The surface covered by this minibinder was a patchwork of strands and loops, with methionine and aromatic side chains set among glycines and charged residues. It belonged to a cupin domain-containing protein from Halosegnis, and the sequence used may represent just one domain. Every structure and binding outcome here came from prediction, with nothing measured.

The target sequence was: MEKVSVADVEPGGMGAADRRGLTDALDASGLAINHYRVDPGEGLSGGLHTHMDQEEIFYVIEGEVTFTVGYDGDESVVLEAEEAIRFAPGEYQTSENTGDGEAAVIALGAPRESGDVRLPQPCPEGDSDNMQMQFGDDGMVLVCPECGTELDA

The 67-residue binder began as: QDFEDMSDEELVEVVKEIFNEFARKNGVKFEITRDTLEAIRAQFDSPSEFVEFVRRQVAIIIEFRIN

Computed backbone of the complex, before any changes:
């Protein structure tokens, strides 16, 4: 049994959002859990993406967050306090605090680690609709999972 | 860190260890290889610029992977 207070976990984010990873603090093995505090205009992610090997759940503790959903980003879903949303593997999402005050959000992922993140970027050769994020010789790159064609980030 | 005092061989190995552990702790399942880091190292004159570039690229990937 492990217990942690969010206030005792150091922020691990590099963006404007206050992200605190609870996974290691709780010694969790089957899922990842992050706590976020986000100001108006801040996002929880870098942009529209999917995890091919992980399901995700977001639970809004306080405030509101708007999710942009789908490969084309053409659907919008607002969550308020005590509301939750689930994304299956392959479902595209990104999110932002579109309210007028600070929001607090729990993010859950299962399994604990994600090894396959895709963007809604087609392969230039037409072999896939979703390029895979990898770390290559020029840093972060997009790679076609079918033919291996690379796009620079 | 005293990156400026390291040989290129030592620097690449230390950076590989640091950022692979950092990625793993953030639930990211990828491996930064020595060959990849050697290719990146050749693009920078300064050890500090090399380390900062790798840090920024890992940060981008982590931002997508933890949400």
């Amino acid at each position: 049994m492990e217990k942690v207070s969010v206030a005792d976990v150091e922020p691990g984010g590099m963006g404007a959002a206050d992200r605190r990873g609870l996974t290691d603090a709780l010694d969790a093995s089957g899922l990842a859990i992050n706590h976020y505090r986000v100001d108006p205009g801040e996002g929880l992610s870098g942009g529209l993406h999917t995890h091919m090997d992980q399901e995700e759940i977001f639970y809004v503790i306080e405030g509101e967050v708007t999710f942009t959903v789908g490969y084309d980003g053409d659907e919008s879903v607002v969550l308020e306090a005590e509301e939750a949303i689930r994304f299956a593997p392959g479902e595209y999402q990104t999110s932002e605090n579109t309210g007028d005050g600070e929001a607090a959000v729990i993010a859950l992922g299962a399994p604990r680690e994600s090894g396959d993140v895709r963007l809604p970027q087609p392969c230039p050769e037409g072999d896939s609709d979703n390029m895979q994020m990898q770390f290559g010789d020029d840093g972060m790159v997009l790679v076609c999972p079918e033919c291996g064609t690379e796009l620079d980030a | 860190q005293d990156f400026e005092d390291m040989s290129d061989e030592e620097l690449v190995e230390v950076v590989k260890e640091i950022f692979n552990e950092f990625a793993r702790k953030n639930g990211v399942k990828f491996e930064i290889t020595r060959d990849t880091l050697e290719a990146i190292r050749a693009q920078f004159d300064s050890p500090s610029e090399f380390v900062e570039f790798v840090r920024r690229q890992v940060a981008i990937i982590i931002e997508f992977r933890i949400n």

This starting design could not be placed reliably on the target. The first candidate changed R to G at position 65, in the binder's third helix, and predicted affinity was lower. Glycine can loosen a helix, but neither design had a dependable pose to explain the loss.

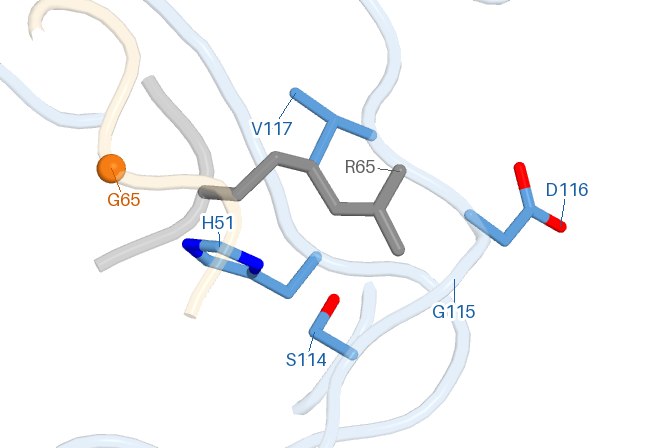
R to G at position 65, with the old side chain gray, the new residue orange, and target residues including H51 and V117 blue. Only one of the repeated predictions is pictured each time, with dashes for its possible hydrogen bonds; some don't hold up in repeat predictions, and the text doesn't count them.

Next came F to N at position 30 and I to V at position 32, in a loop, with R to Y at position 55 in the third helix. Together they were predicted to impair binding. The placement remained too uncertain to say why.

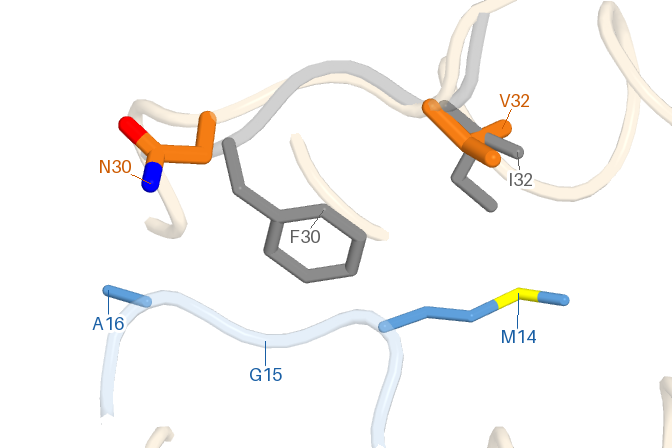
F to N at position 30 and I to V at position 32 near target M14, with the old binder overlaid on the new pose.

Pairing I to Q at position 32 with E to Y at position 63, in the third helix, also lowered predicted affinity. Again there were no trustworthy contacts to interpret.

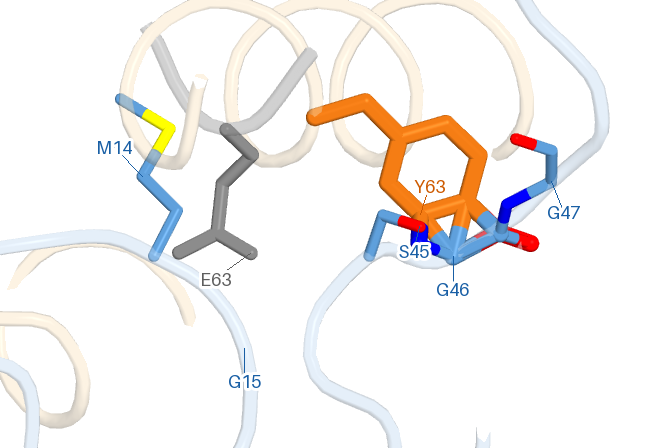
E to Y at position 63, with target M14, S45 and G46.

On its own, E to R at position 63 was predicted to impair binding. Reversing the charge did not settle the pose, and the starting sequence remained the best design so far.

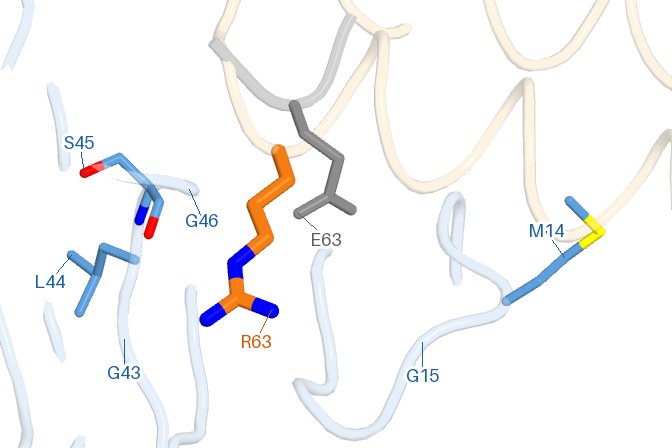
E to R at position 63, with target M14, L44 and G46.

With A to E at position 59 and E to S at position 63, both in the third helix, predicted affinity was higher. A credible pose emerged: E59 rested against the target's M14, and S63 made a backbone-to-backbone hydrogen bond with the target's G46. A small serine may have let the backbones approach, though neither mutation was tested alone. Both were carried forward.

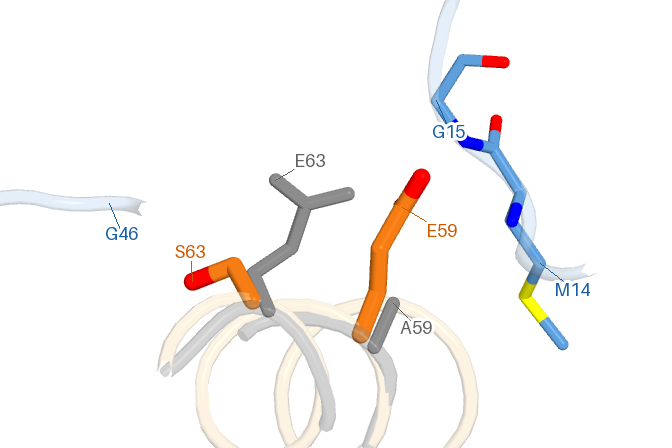
A to E at position 59 and E to S at position 63, with target M14, G15 and G46.

In the second helix, T to Q at position 36 was predicted to improve binding and was kept. Both side chains lay against the target's F135 and G136, but glutamine added a hydrogen bond to the F135 backbone. Its longer reach and amide tip probably suited that spot, although the binder's Q43 lost a hydrogen bond nearby.

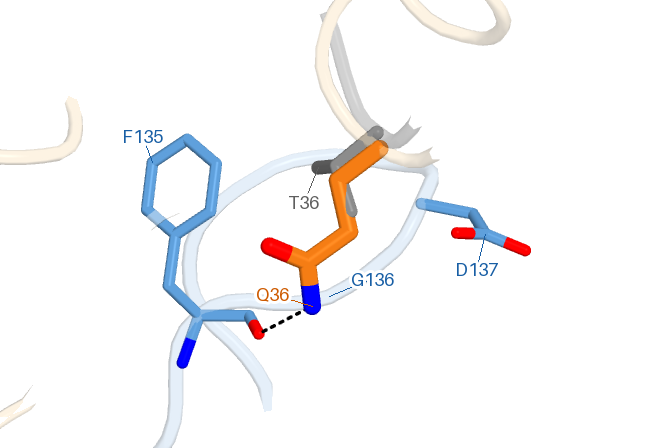
T to Q at position 36, with target F135, G136 and D137.

Combining Q to R at position 36 with I to R at position 40 made predicted affinity far lower. I40 had nestled against the target's F135, D137 and D138; now no reliable pose remained. Two long, charged side chains apparently fitted poorly despite the neighbouring aspartates.

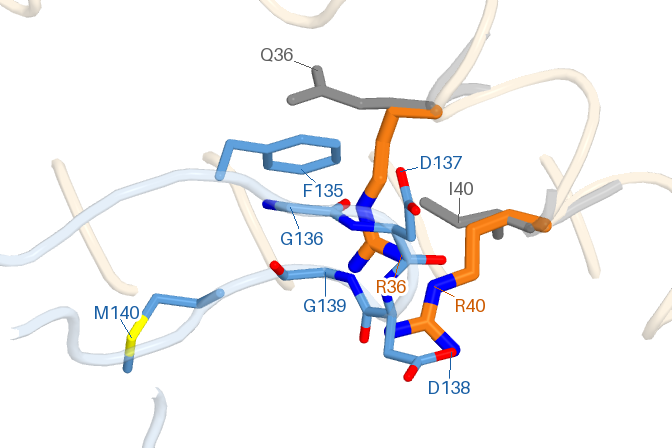
Q to R at position 36 and I to R at position 40, overlaid on the earlier pose beside target F135 through M140.

Another candidate carried I to F at position 32 and I to L at position 40, and was predicted to impair binding severely. Both isoleucines had touched the target's F135, and without them the placement became uncertain. Staying hydrophobic was seemingly not enough.

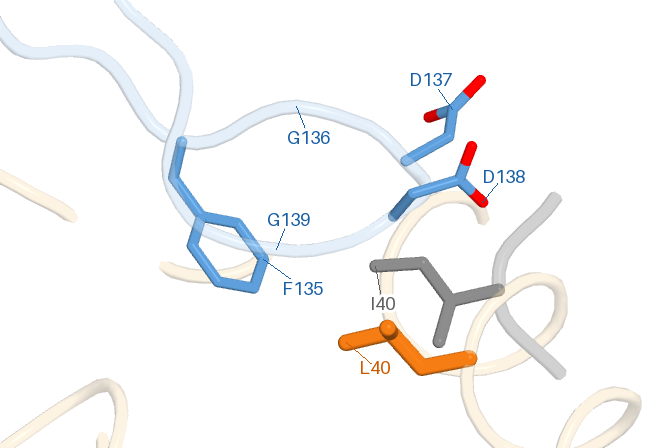
I to L at position 40, with target F135 through G139.

Then came Q to W at position 36, F to L at position 53 and N to W at position 67, the binder's terminus. Predicted affinity was much lower, with no dependable pose. Q36 and N67 had hydrogen-bonded to the target backbone at F135 and L44 respectively, while F53 had touched the target's D138. Bulky tryptophans may have disrupted those polar contacts, but the blame could not be divided.

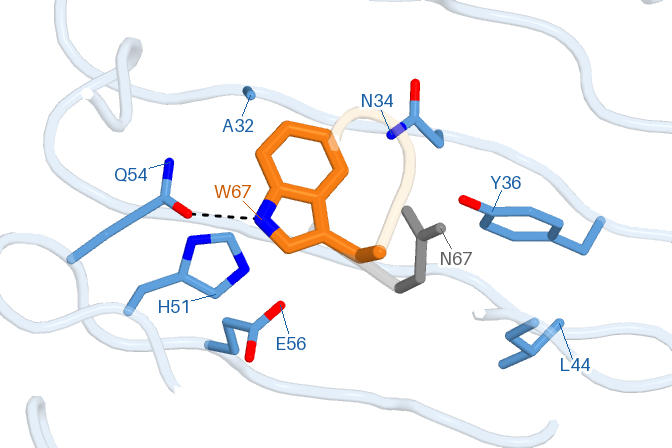
N to W at position 67, with target N34, Y36, L44 and E56.

The single mutation Q to I at position 36 lowered predicted affinity. Isoleucine still met the target's F135 and G136 but could not make the hydrogen bond, supporting the idea that glutamine's amide mattered. Glutamine stayed.

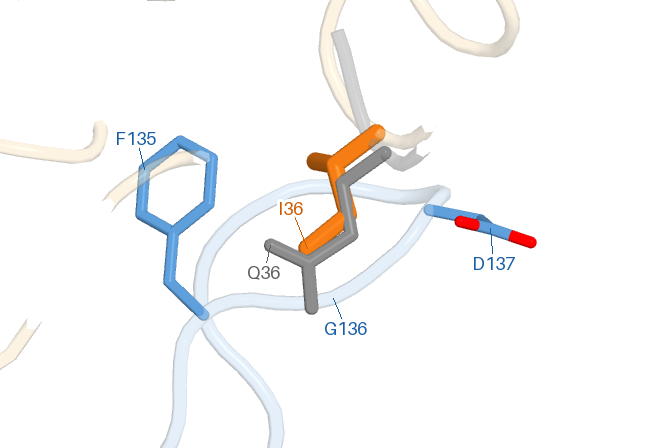
Q to I at position 36, with target F135, G136 and D137.

Changing R to Y at position 65 was predicted to improve binding greatly. Arginine had pressed against the target's R19, putting like charges together. Tyrosine instead lay against the target's S114, G115, V117 and M133, and hydrogen-bonded to the M133 backbone. Relief from repulsion and a well-seated ring probably both helped, and this became the best design so far.

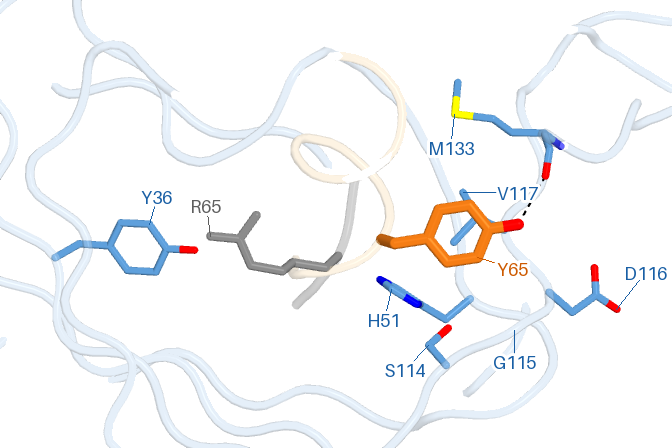
R to Y at position 65, with target S114, G115, V117 and M133.

The next candidate combined D to A at position 5, A to F at position 23 and A to S at position 39. Predicted affinity was higher, and all three were retained. Positions 5 and 23 had no consistent target contact before or after. In the second helix, S39 kept alanine's contact with the target's D137 and added a hydrogen bond to its backbone, a plausible but unisolated contribution. The binder's R24, K25 and K29 also gained contacts.

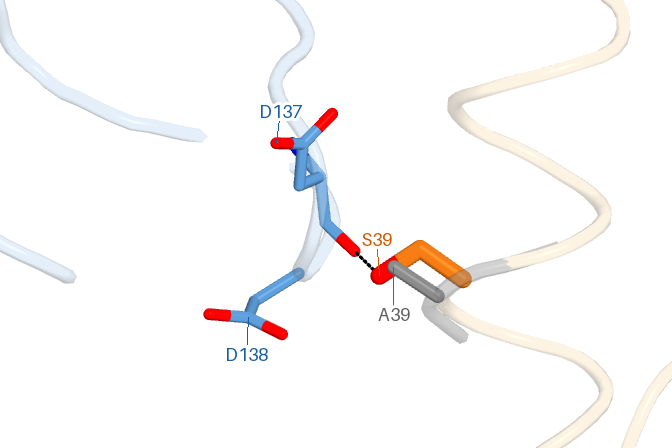
A to S at position 39, with target D137 and D138.

Together, E to R at position 59, I to K at position 62 and N to D at position 67 sent predicted affinity far lower. R59 leaned on the target's M14, but position 62 lost its hydrophobic contact there. N67 had hydrogen-bonded to the target's N34, Y36, Q54 and E56, whereas aspartate bonded to the target's T23 instead, perhaps repelled by E56.

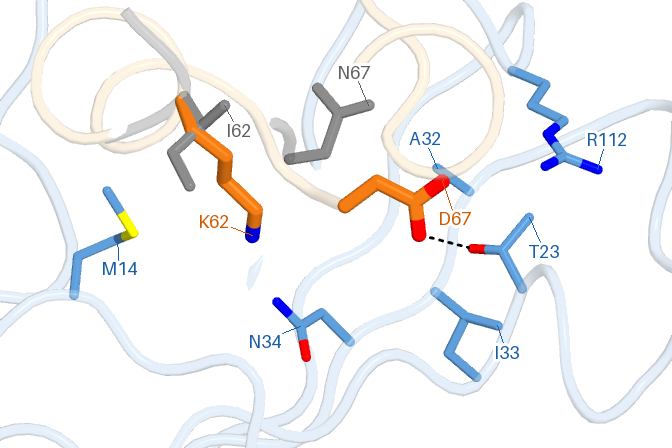
I to K at position 62 and N to D at position 67 near target M14, T23 and N34, with the old binder overlaid on the new pose.

By itself, I to F at position 40 was predicted to impair binding sharply. Phenylalanine kept isoleucine's partners and also reached the target's G139, but farther away the binder's Y65 lost a hydrogen bond and those of N67 rearranged. The larger ring may have shifted the whole binder.

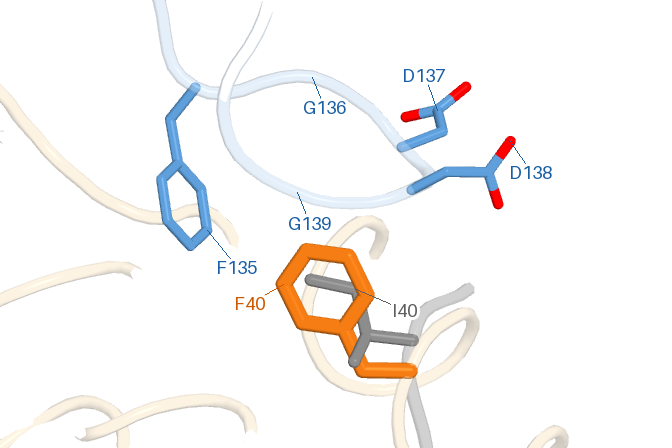
I to F at position 40, with target F135 through G139.

Two loop mutations, K to L at position 29 and I to V at position 32, left predicted affinity about the same and were not kept. Leucine preserved the backbone hydrogen bond with the target's S114, and valine still reached the target's F135.

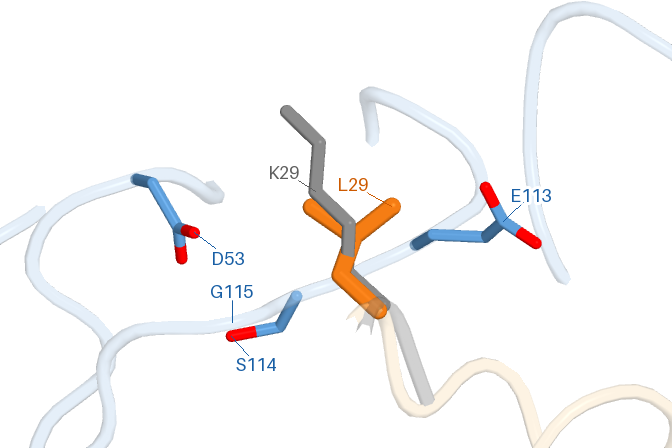
K to L at position 29, with target D53, E113, S114 and G115.

Tested alone, K to L at position 29 again made little difference to predicted affinity, so lysine stayed. Either residue touched the target's E113 and S114, and the hydrogen bond ran between backbones, which probably explained the tolerance.

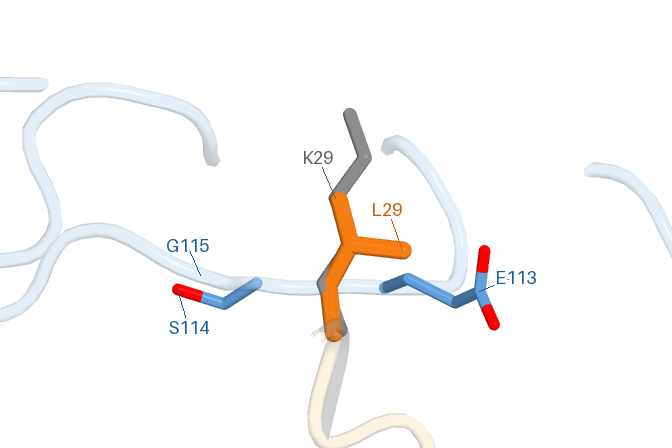
K to L at position 29, with target E113, S114 and G115.

With F to L at position 30, I to V at position 32 and Q to H at position 57, predicted affinity was essentially unchanged, and none was adopted. Position 30 still only grazed the target, and valine maintained contact with its F135. Histidine, like glutamine, touched the target's G139 and hydrogen-bonded to its M140 backbone.

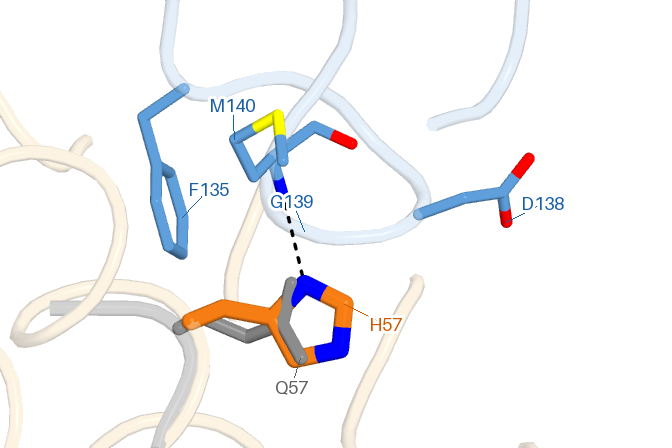
Q to H at position 57, with target G139 and M140.

Along the third helix, E to L at position 59, I to Q at position 61 and I to T at position 62 were predicted to impair binding heavily. L59 settled against the target's M14, but T62 and V58 lost touch with it. Q61 gained a hydrogen bond to the target's Q134 backbone, yet placed a polar group among the target's M133, F135 and M140. Poorer hydrophobic packing was a likely cause.

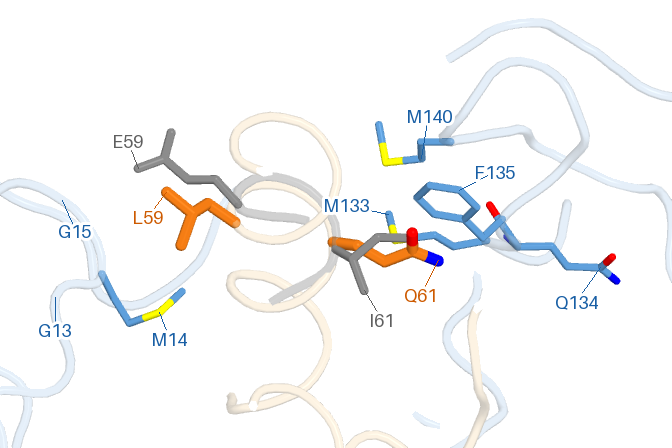
E to L at position 59 and I to Q at position 61, with target M14, M133, F135 and M140.

A candidate with F to Y at position 30 and F to M at position 53 had lower predicted affinity. Tyrosine turned a glancing contact into packing against the target's Q134 and a hydrogen bond to its F135 backbone, while position 53 still just brushed the target's D138. These local contacts did not explain the decline, though the binder's F19, R24 and K25 lost contacts elsewhere.

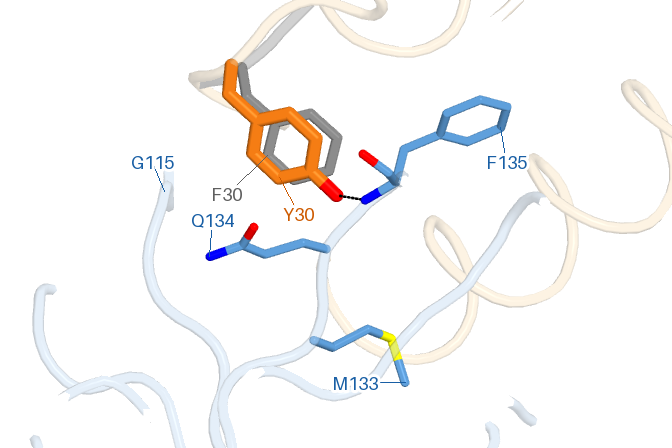
F to Y at position 30, with target M133, Q134 and F135.

The best design overall therefore carried A5, F23, Q36, S39, E59, S63 and Y65, and its predicted affinity was far higher than at the start. Its sequence was: QDFEAMSDEELVEVVKEIFNEFFRKNGVKFEITRDQLESIRAQFDSPSEFVEFVRRQVEIIISFYIN

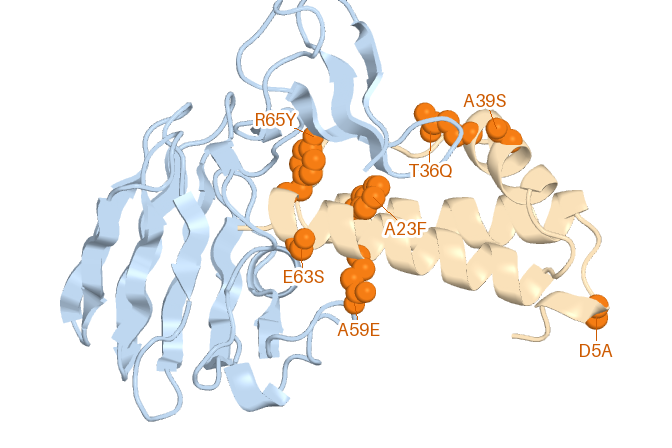
The final complex, with the target pale blue, the binder pale orange, and side chains that differ from the start as orange spheres.

What did this target want? The predictions favored hydrophobic side chains over two patches: binder I32, I40, I60 and I61 around the target's M133, F135 and M140, and binder F19, F22, V58 and I62 around its M14. Beside these, they favored polar side chains that reached the target's backbone, namely glutamine at 36, serine at 39, and glutamine or histidine at 57. At the binder's end, the preferred arrangement had a small serine at 63, aromatic rings at 64 and 65, and a neutral, hydrogen-bonding asparagine at 67. The clearest single-mutation evidence supported Y65, Q36 and I40.

The predictions argued against positive charge at 65 near the target's R19 and extra bulk at 40. Less certainly, since those mutations came in groups, they also disfavored polar replacements at 61 and 62, and tryptophan or aspartate at 67.